# Side-chain swaps in an antibody Fv against the Tepsin ENTH domain

The target is the ENTH domain of mouse AP-4 complex accessory subunit Tepsin: RDRLSFLHRLPILLKGTSDDSIPCPGYLFEEIAKISHESLGSSQCLLEYLLNRLDSSSGHVKLKVLKILLYLCGHGSSSFLLILRRNSALIQEATAFSGPPDPLHGNSLYQKVRAAAQDLGSTLFSDAVPQPPS

The starting antibody Fv is: VH: QVQLVQSGAEVKKPGSSVKVSCKASGGTFSDYDISWVRQAPGQGLEYLGWIDPRDDEAKYNEKFKGRVTITADKSTSTAYMELSSLRSEDTAVYYCARDDEDSIFGGGLEYWGQGTMVTVSS VL: DVVMTQSPLSLPVTLGQPASISCRSSQSVSLSPRFSLLYWFQQRPGQSPRRLIYKASNRDSGVPDRFSGSGSGTDFTLKISRVEAEDVGVYYCMQAYQTPPTFGQGTKLEIK

Folding the sequences together gives this model.
Amino acid sequence: RDRLSFLHRLPILLKGTSDDSIPCPGYLFEEIAKISHESLGSSQCLLEYLLNRLDSSSGHVKLKVLKILLYLCGHGSSSFLLILRRNSALIQEATAFSGPPDPLHGNSLYQKVRAAAQDLGSTLFSDAVPQPPS
Amino acid sequence: QVQLVQSGAEVKKPGSSVKVSCKASGGTFSDYDISWVRQAPGQGLEYLGWIDPRDDEAKYNEKFKGRVTITADKSTSTAYMELSSLRSEDTAVYYCARDDEDSIFGGGLEYWGQGTMVTVSS
Amino acid sequence: DVVMTQSPLSLPVTLGQPASISCRSSQSVSLSPRFSLLYWFQQRPGQSPRRLIYKASNRDSGVPDRFSGSGSGTDFTLKISRVEAEDVGVYYCMQAYQTPPTFGQGTKLEIK
């Protein structure tokens, strides 16, 4: 496993998953996808980090992680996608993410997190089985 | 609420440069990518590039190989696009556009400036 | 670059009748059937483009419900259920799946 090599990438990942309303910079999506293509060990470390951040109580962090994971569905390595598909529990929890209305944003952040989690779930499993229109 | 106000029309000679400004108001400038798109008269839309003002990271459509420079000044909430070595085919309306946070790549172009006509003629 | 091809390029329509605009991409621009990085814009004469549809099928705020988007993968459609005089203009699709984002050629909608 490349845990020591992965630690040099933490600044990028911390910036992309910060606990604020500032969106992940567009160029960081490409940089994070590169990590998934380096090795199986890097993919495992990347997923462990992202799932740990997804387990955060912060809706901002959850939303950013879900968007990064969604991007990785189309642009990440096949190795990363395989291990991500096996680790769906936190994604399922995020589909029901809720809480008291935020003074600044009301319920919109909870709605965005739930929508992103639903999009990610459908993206991960739709290519495995064709679905009729619902 | 978000407004993007661009600088006025310009008439330029071939071989010169033009710098178009895009001032944002009604939101937090540094938090969002600013994109630049152009439209030649009677033609379609063409993407030039974008900048993340927070990190001052600019990305470009490779078609414009070193002729386009995109910058941002956070203190004035203004993005700039400079196009050098102008040719007659660069005659176009130049737009800035901003994407909201729901876009993964800043490609959604939710809010648009009014456009800046740049005319390149001998 | 992903090539976006619109059809038709010119669309004369009788007031009150439906209109349909096709957009085809040279490669898939969808992460899944329900998640496509595909956008529709309207440009009225003399104005800046205005986004109508994001992620293939979601109407932006203030866009009339007579506009709808559909499609996935490489084939997308914008429909206007009943064309009104204010709908005159040029319509563009755009993909944001792969950098750089690219636009279709445009479809000019006119009242005949």
């Amino acid at each position: 496993r490349d845990r020591l090599s992965f630690l040099h990438r933490l600044p990028i990942l911390l910036k992309g998953t910060s606990d604020d309303s500032i969106p992940c910079p567009g160029y960081l999506f490409e940089e994070i996808a590169k990590i998934s293509h380096e090795s199986l060990g890097s993919s495992q470390c990347l997923l462990e980090y992202l799932l740990n951040r997804l387990d955060s109580s912060s809706g901002h962090v959850k939303l950013k992680v879900l968007k990064i994971l969604l991007y990785l569905c189309g642009h990440g390595s096949s190795s990363f996608l395989l291990i991500l598909r096996r680790n769906s529990a936190l994604i399922q929890e995020a589909t029901a993410f809720s809480g008291p209305p935020d003074p600044l944003h009301g319920n919109s952040l909870y709605q965005k997190v739930r929508a992103a989690a639903q999009d990610l779930g459908s993206t991960l499993f739709s290519d495995a089985v064709p679905q009729p229109p619902s | 609420q978000v407004q993007l106000v661009q600088s006025g029309a310009e008439v330029k000679k071939p071989g010169s440069s033009v710098k178009v400004s895009c001032k944002a108001s009604g939101g937090t400038f540094s938090d969002y990518d600013i994109s630049w798109v152009r439209q030649a008269p009677g033609q379609g839309l063409e993407y030039l590039g974008w900048i993340d003002p927070r990190d001052d990271e600019a990305k470009y459509n490779e078609k414009f190989k070193g002729r386009v420079t995109i910058t941002a000044d956070k203190s004035t909430s203004t993005a700039y696009m400079e196009l050098s070595s102008l040719r007659s085919e660069d005659t176009a309306v130049y737009y800035c556009a901003r994407d909201d946070e729901d876009s993964i790549f800043g490609g959604g172009l939710e809010y648009w400036g009014q456009g800046t006509m740049v005319t390149v003629s001998s | 670059d992903v090539v976006m091809t619109q059809s038709p390029l010119s669309l004369p329509v009788t007031l009150g009748q439906p209109a349909s605009i096709s957009c085809r991409s040279s490669q898939s621009v969808s992460l899944s059937p329900r998640f496509s990085l595909l956008y529709w814009f309207q440009q009225r004469p003399g104005q800046s483009p205005r986004r109508l549809i994001y992620k293939a099928s979601n109407r932006d705020s203030g866009v009339p419900d007579r506009f709808s988007g559909s499609g996935s993968g490489t084939d997308f459609t914008l429909k206007i259920s009943r064309v009104e005089a204010e709908d005159v203009g040029v319509y563009y699709c755009m993909q944001a799946y792969q950098t750089p984002p690219t636009f279709g050629q445009g479809t000019k909608l006119e009242i005949k």

Binder residues carry H: or L: for the heavy or light chain, numbered sequentially along each; target residues have no prefix. The site combines loop residues I22, P23 and P25 with a helical surface, where Y27, F29, L70 and Y71 lie among charged residues such as K15, K67, K112 and D119.

Each trial is compared with the parent, the best design so far. All structures and outcomes here are predictions from a model, untested by experiment.

## CDR-L1 and the CDR3 loops

Trial 1. In CDR-L1, L:F35 rests against L70 and D119. What does L:F35I do?

Prediction: The modelled interface improves greatly, and the variant becomes the parent. Isoleucine touches the same two residues, so its smaller, branched shape may simply fit better.

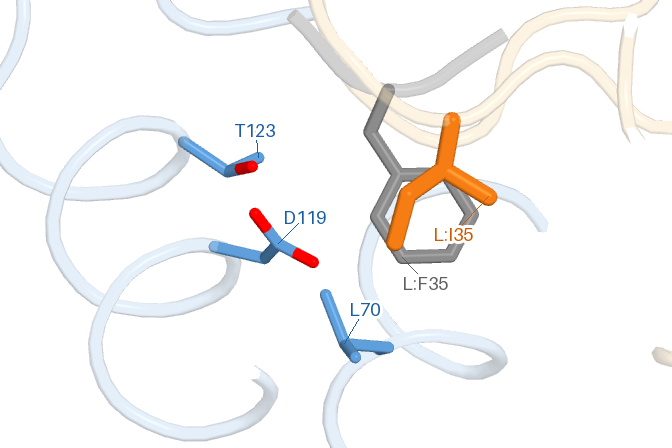
L:F35I beside L70, D119 and T123, with the old side chain gray, the new one orange and target residues blue. Here and below, any dashes link polar atoms that lie close in one sampled model; the description keeps to bonds found in a majority of the models.

Trial 2. H:E101 and H:D102 in CDR-H3 form salt bridges with K67, while L:I35 meets L70 and D119. How does H:E101R + H:D102E + L:I35Y fare?

Prediction: It underperforms badly in silico, with no reliable pose. Arginine may repel K67, or tyrosine may crowd L:35, but the swaps cannot be judged separately.

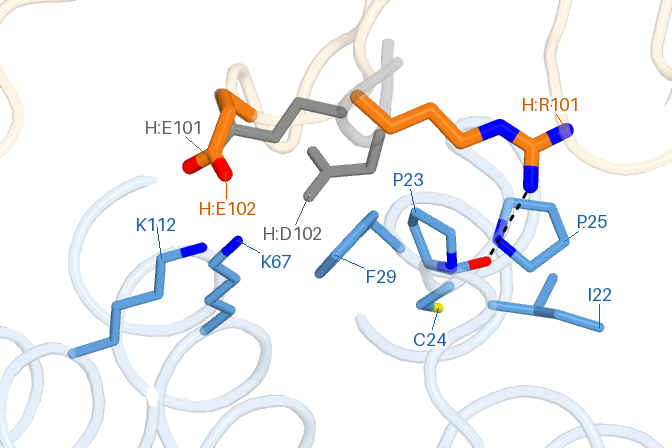
H:E101R + H:D102E with P23, F29, K67 and K112.

Trial 3. L:P33 grazes T123, L:I35 meets L70 and D119, and L:Y97 in CDR-L3 hydrogen-bonds with G74 and H75. What follows from L:P33A + L:I35T + L:Y97F?

Prediction: Predicted affinity increases, and all three swaps are kept. L:F97 loses the bond to G74 but still lies against G74 and H75. L:T35 and L:S32 gain hydrogen bonds to D119, perhaps outweighing the salt bridge that L:R34 loses there.

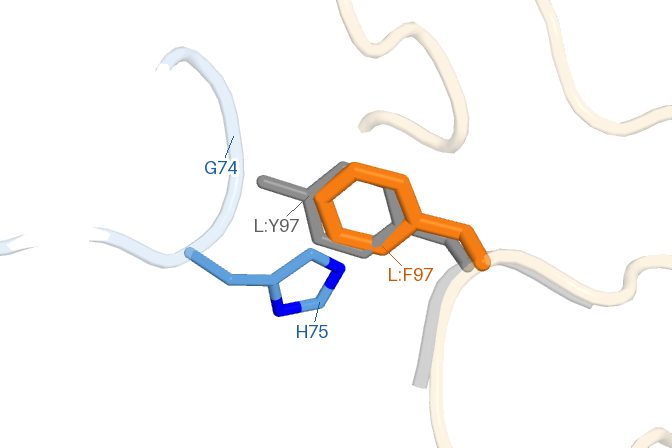
L:Y97F beside G74 and H75.

Trial 4. L:L31 in CDR-L1 nestles against L70 and Y71. What is the effect of L:L31Q?

Prediction: The predicted effect is strongly negative. Glutamine keeps L70 but loses Y71, suggesting that a polar amide suits this hydrophobic patch poorly.

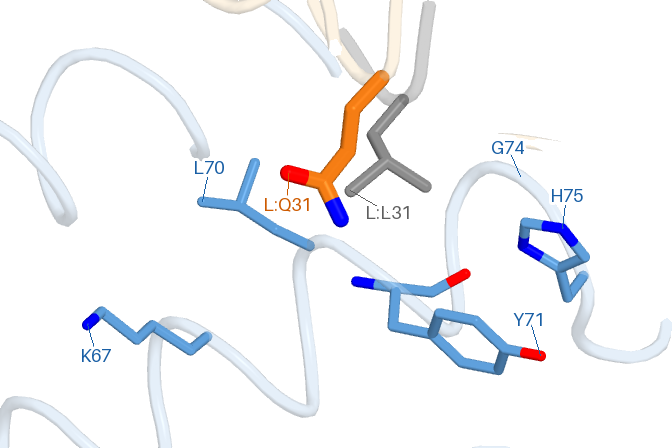
L:L31Q with L70, Y71 and G74.

Trial 5. L:S32 hydrogen-bonds to D119 and touches T123. What happens with L:S32Y?

Prediction: The modelled interface deteriorates sharply, and the binder cannot be placed with confidence. A ring probably does not fit where the small serine sits.

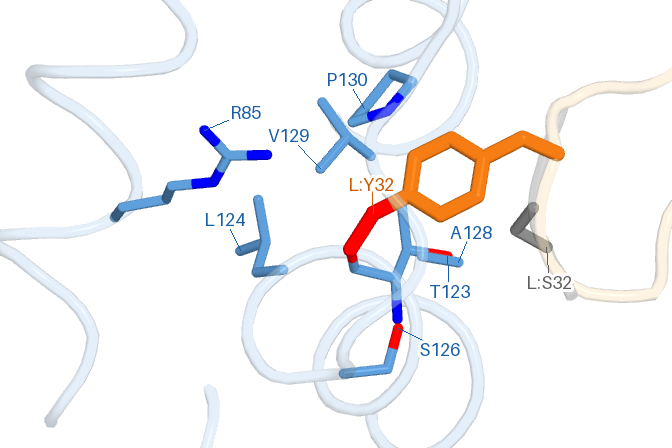
L:S32Y with T123, L124 and S126.

Trial 6. H:S103 in CDR-H3 brushes G26, and L:T35 hydrogen-bonds to D119. How does H:S103Y + L:T35H compare?

Prediction: Predicted affinity decreases steeply. Tyrosine reaches F29 and Y71, and histidine adds L70 while still bonding to D119, so the contacts do not explain the loss.

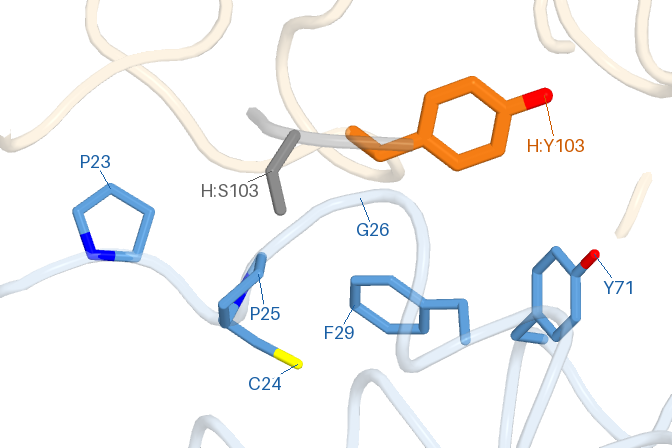
H:S103Y with G26, F29 and Y71.

Trial 7. L:T35 offers the acidic D119 a neutral hydrogen bond. What does L:T35R do?

Prediction: It underperforms by a wide margin in silico. Arginine forms a salt bridge with D119 and touches L70, but several CDR-H2 contacts disappear. Its bulk may disturb how the Fv sits, despite the matching charge.

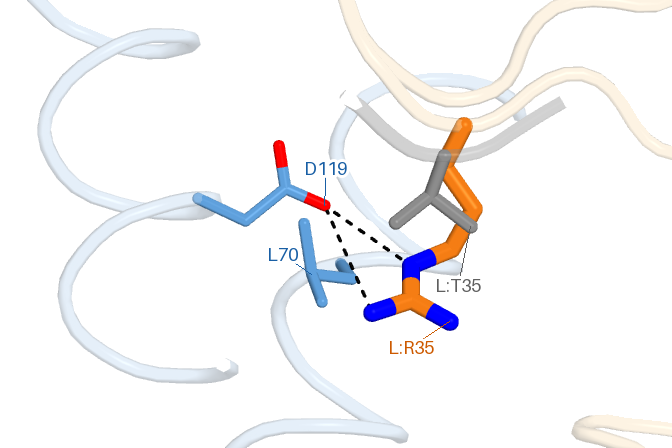
L:T35R beside L70 and D119.

## CDR-H2 and the surface around Y71

Trial 8. H:R54 in CDR-H2 hydrogen-bonds to the P23 backbone and leans on P25. What comes of H:R54D?

Prediction: The predicted effect is strongly negative, and no dependable pose emerges. Reversing the charge in an already acidic binder loop is a plausible cause.

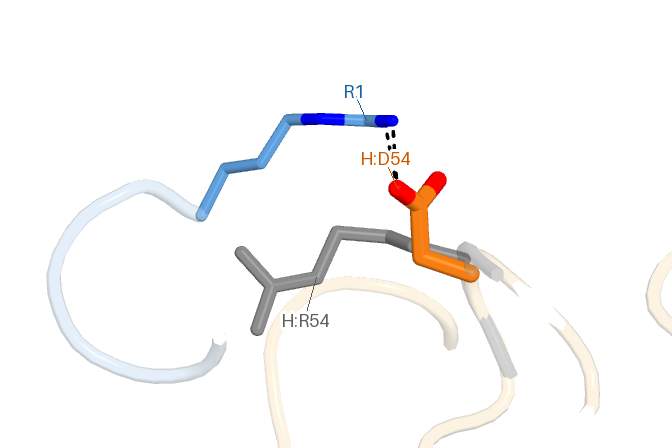
H:R54D with target R1, the parent overlaid on the variant's pose.

Trial 9. H:E57 in CDR-H2 touches Y27, H:F105 in CDR-H3 skims G26, E30 and Y71, and L:L31 meets L70 and Y71. How does H:E57Y + H:F105Y + L:L31I fare?

Prediction: It probably underperforms in silico. H:Y57 keeps Y27, and H:Y105 hydrogen-bonds to Y71. L:I31 gains a backbone bond with G74 but, like glutamine, loses Y71, which may contribute.

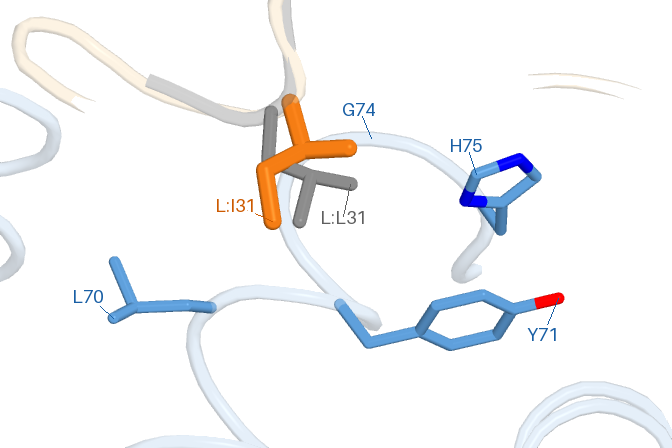
L:L31I with L70, Y71, G74 and H75.

Trial 10. H:D52 in CDR-H2 lies against P25 and Y27, H:F105 skims Y71, and L:F97 meets G74 and H75. What does H:D52F + H:F105N + L:F97Y do?

Prediction: Predicted affinity is about unchanged, and the parent stays. H:F52 keeps both partners, H:N105 contacts Y71, and L:Y97 bonds to the G74 backbone. H:R54 loses P23 and P25, so gains and losses may cancel.

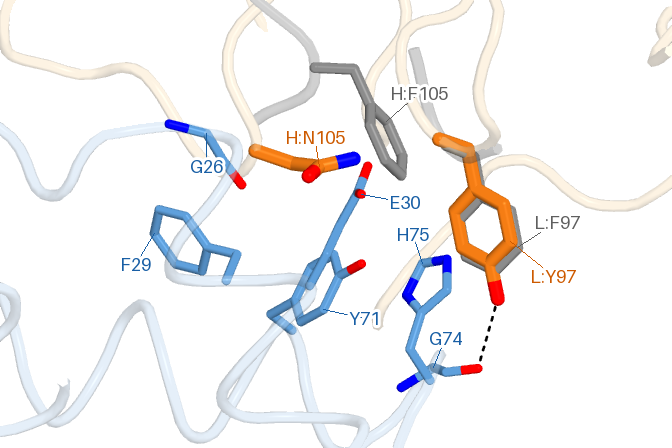
L:F97Y + H:F105N with E30, Y71, G74 and H75.

Trial 11. H:F105 lightly touches G26, E30 and Y71, and L:T35 bonds to D119. What follows from H:F105G + L:T35I?

Prediction: The predicted effect is roughly neutral, and the pair is not kept. Glycine makes only marginal contact, while isoleucine trades the hydrogen bond for packing against L70 and D119.

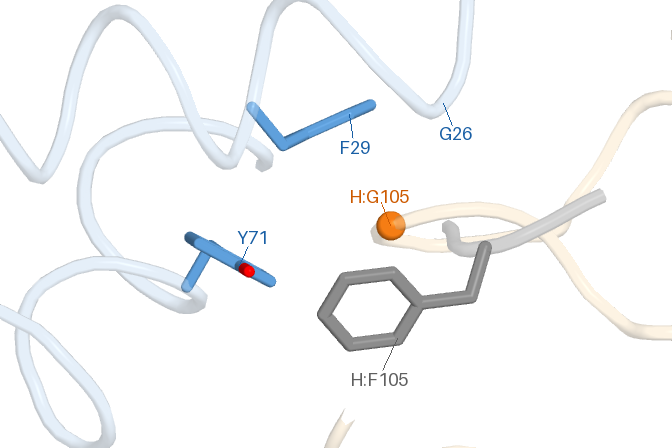
H:F105G with G26, F29 and Y71, the parent overlaid on the variant's pose.

Trial 12. H:F105 has the same glancing contacts. What does H:F105G do alone?

Prediction: The modelled interface improves, giving a new parent. Glycine has no lasting target contact, so it may relieve crowding or let CDR-H3 settle. Comparison with trial 11 suggests that threonine suits L:35 better than isoleucine here.

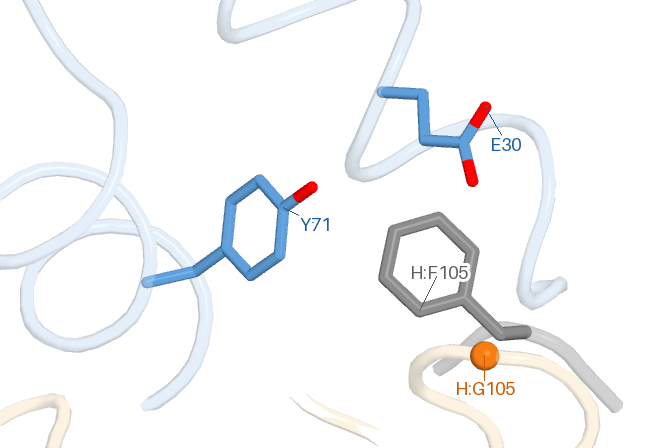
H:F105G near E30 and Y71.

## The I22 to Y27 stretch and the D119 helix

Trial 13. H:Y32 in CDR-H1 rests on P23, and L:R34 in CDR-L1 lies along Q118 and D119. How does H:Y32I + L:R34Y compare?

Prediction: Predicted affinity decreases greatly. The pose shifts, H:I32 loses steady contact, and L:Y34 meets D119 and S122. Losing the ring against proline may matter, though either swap could be responsible.

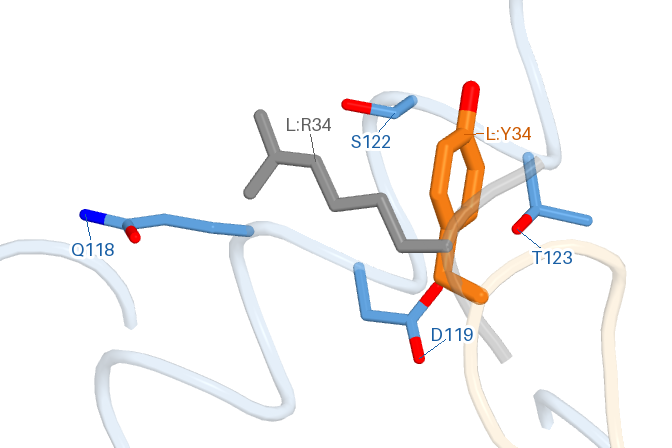
L:R34Y with Q118, D119, S122 and T123.

Trial 14. In CDR-H2, H:E57 touches Y27, while H:K59 just reaches Y27, E30 and E31. What happens with H:E57Y + H:K59Y?

Prediction: It roughly matches the parent in silico and is set aside. H:Y57 keeps Y27 and H:Y59 finds no stable partner, so the rings seem to add little.

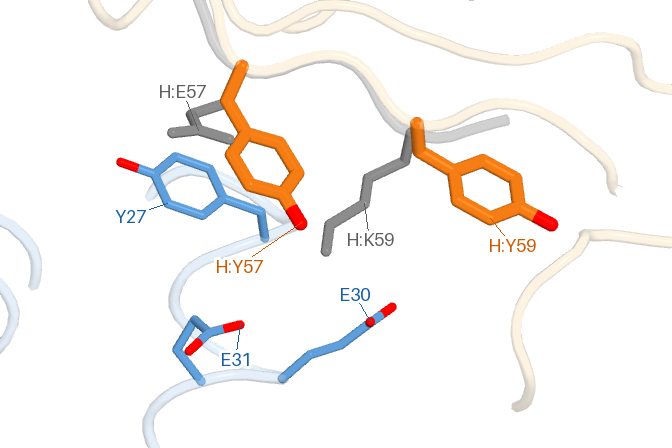
H:E57Y + H:K59Y with Y27, E30 and E31.

Trial 15. H:D31 in CDR-H1 contacts I22, and H:D52 contacts P25 and Y27. What is the effect of H:D31K + H:D52M?

Prediction: Predicted affinity holds about level, so the parent remains. Both new side chains keep the same partners, suggesting that neither contact needs an acid.

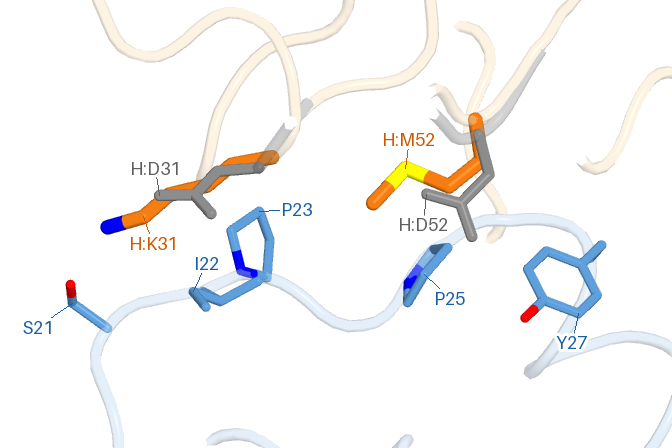
H:D31K + H:D52M with I22, P25 and Y27.

Trial 16. H:D31 sits against I22, and H:E57 against Y27. What does H:D31L + H:E57M do?

Prediction: The predicted effect is about neutral, and neither swap is kept. Both contacts persist, but others to P23, G26 and P25 drop away, possibly offsetting any hydrophobic gain.

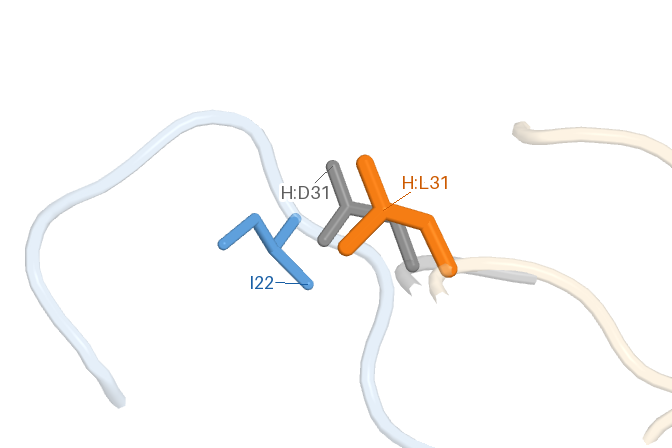
H:D31L beside I22.

Trial 17. H:D52 touches P25 and shares Y27 with H:E57. How does H:D52Y + H:E57V fare?

Prediction: It slightly outperforms the parent in silico and replaces it. The partners stay the same. Uncharged side chains may cover these rings a little better, though similar swaps in other combinations bring no gain.

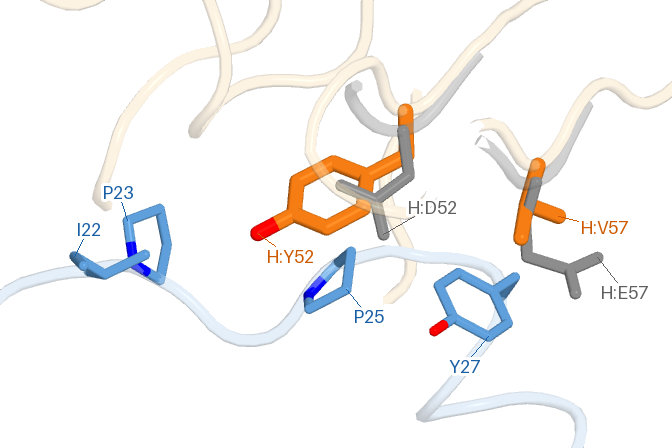
H:D52Y + H:E57V with P25 and Y27.

Trial 18. H:D55 in CDR-H2 forms a salt bridge with K15 and a hydrogen bond to Y27. What comes of H:D55M?

Prediction: Predicted affinity hardly moves, and the parent stays. Methionine lies against both residues, so packing may compensate for the lost polar bonds.

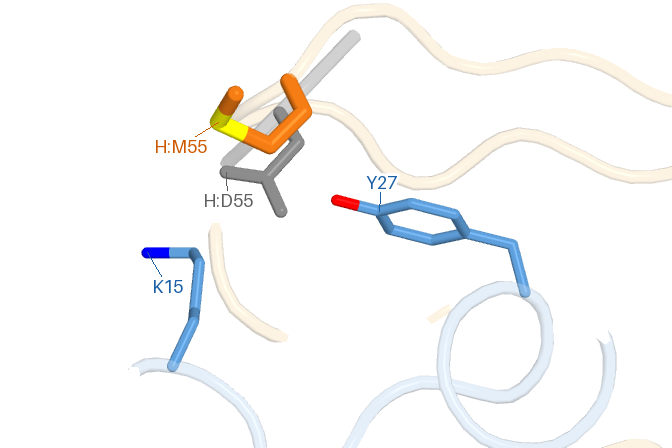
H:D55M beside K15 and Y27.

## The whole interface

The best design, from trial 17, far outperforms the start in silico. It carries H:D52Y + H:E57V + H:F105G + L:P33A + L:F35T + L:Y97F.

Its sequence is: VH: QVQLVQSGAEVKKPGSSVKVSCKASGGTFSDYDISWVRQAPGQGLEYLGWIYPRDDVAKYNEKFKGRVTITADKSTSTAYMELSSLRSEDTAVYYCARDDEDSIGGGGLEYWGQGTMVTVSS VL: DVVMTQSPLSLPVTLGQPASISCRSSQSVSLSARTSLLYWFQQRPGQSPRRLIYKASNRDSGVPDRFSGSGSGTDFTLKISRVEAEDVGVYYCMQAFQTPPTFGQGTKLEIK

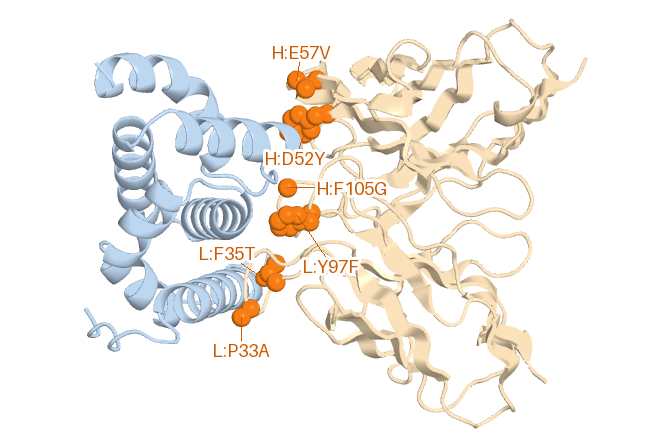
The final complex, with the target pale blue, the binder pale orange and side chains that differ from the start as orange spheres.

The predictions favor a closely fitted CDR-L1: leucine at L:31 against L70 and Y71, small serine at L:32, and a compact, branched residue at L:35, preferably threonine bonding to D119. In the heavy chain they favor glycine over phenylalanine at H:105 and arginine over aspartate at H:54. The best model also keeps H:Y32 on P23, hydrophobic H:I104 on F29 and Y71, CDR-H3 acids near K67 and K112, and an aromatic L:97 on H75, although no trial isolates their contributions.

H:31, H:52, H:55 and H:57 appear tolerant, accepting acidic or hydrophobic side chains. The predictions argue against bulk at L:32 or L:35, a polar amide at L:31 and an acid at H:54, and they warn against accepting a large side chain merely because it adds a salt bridge.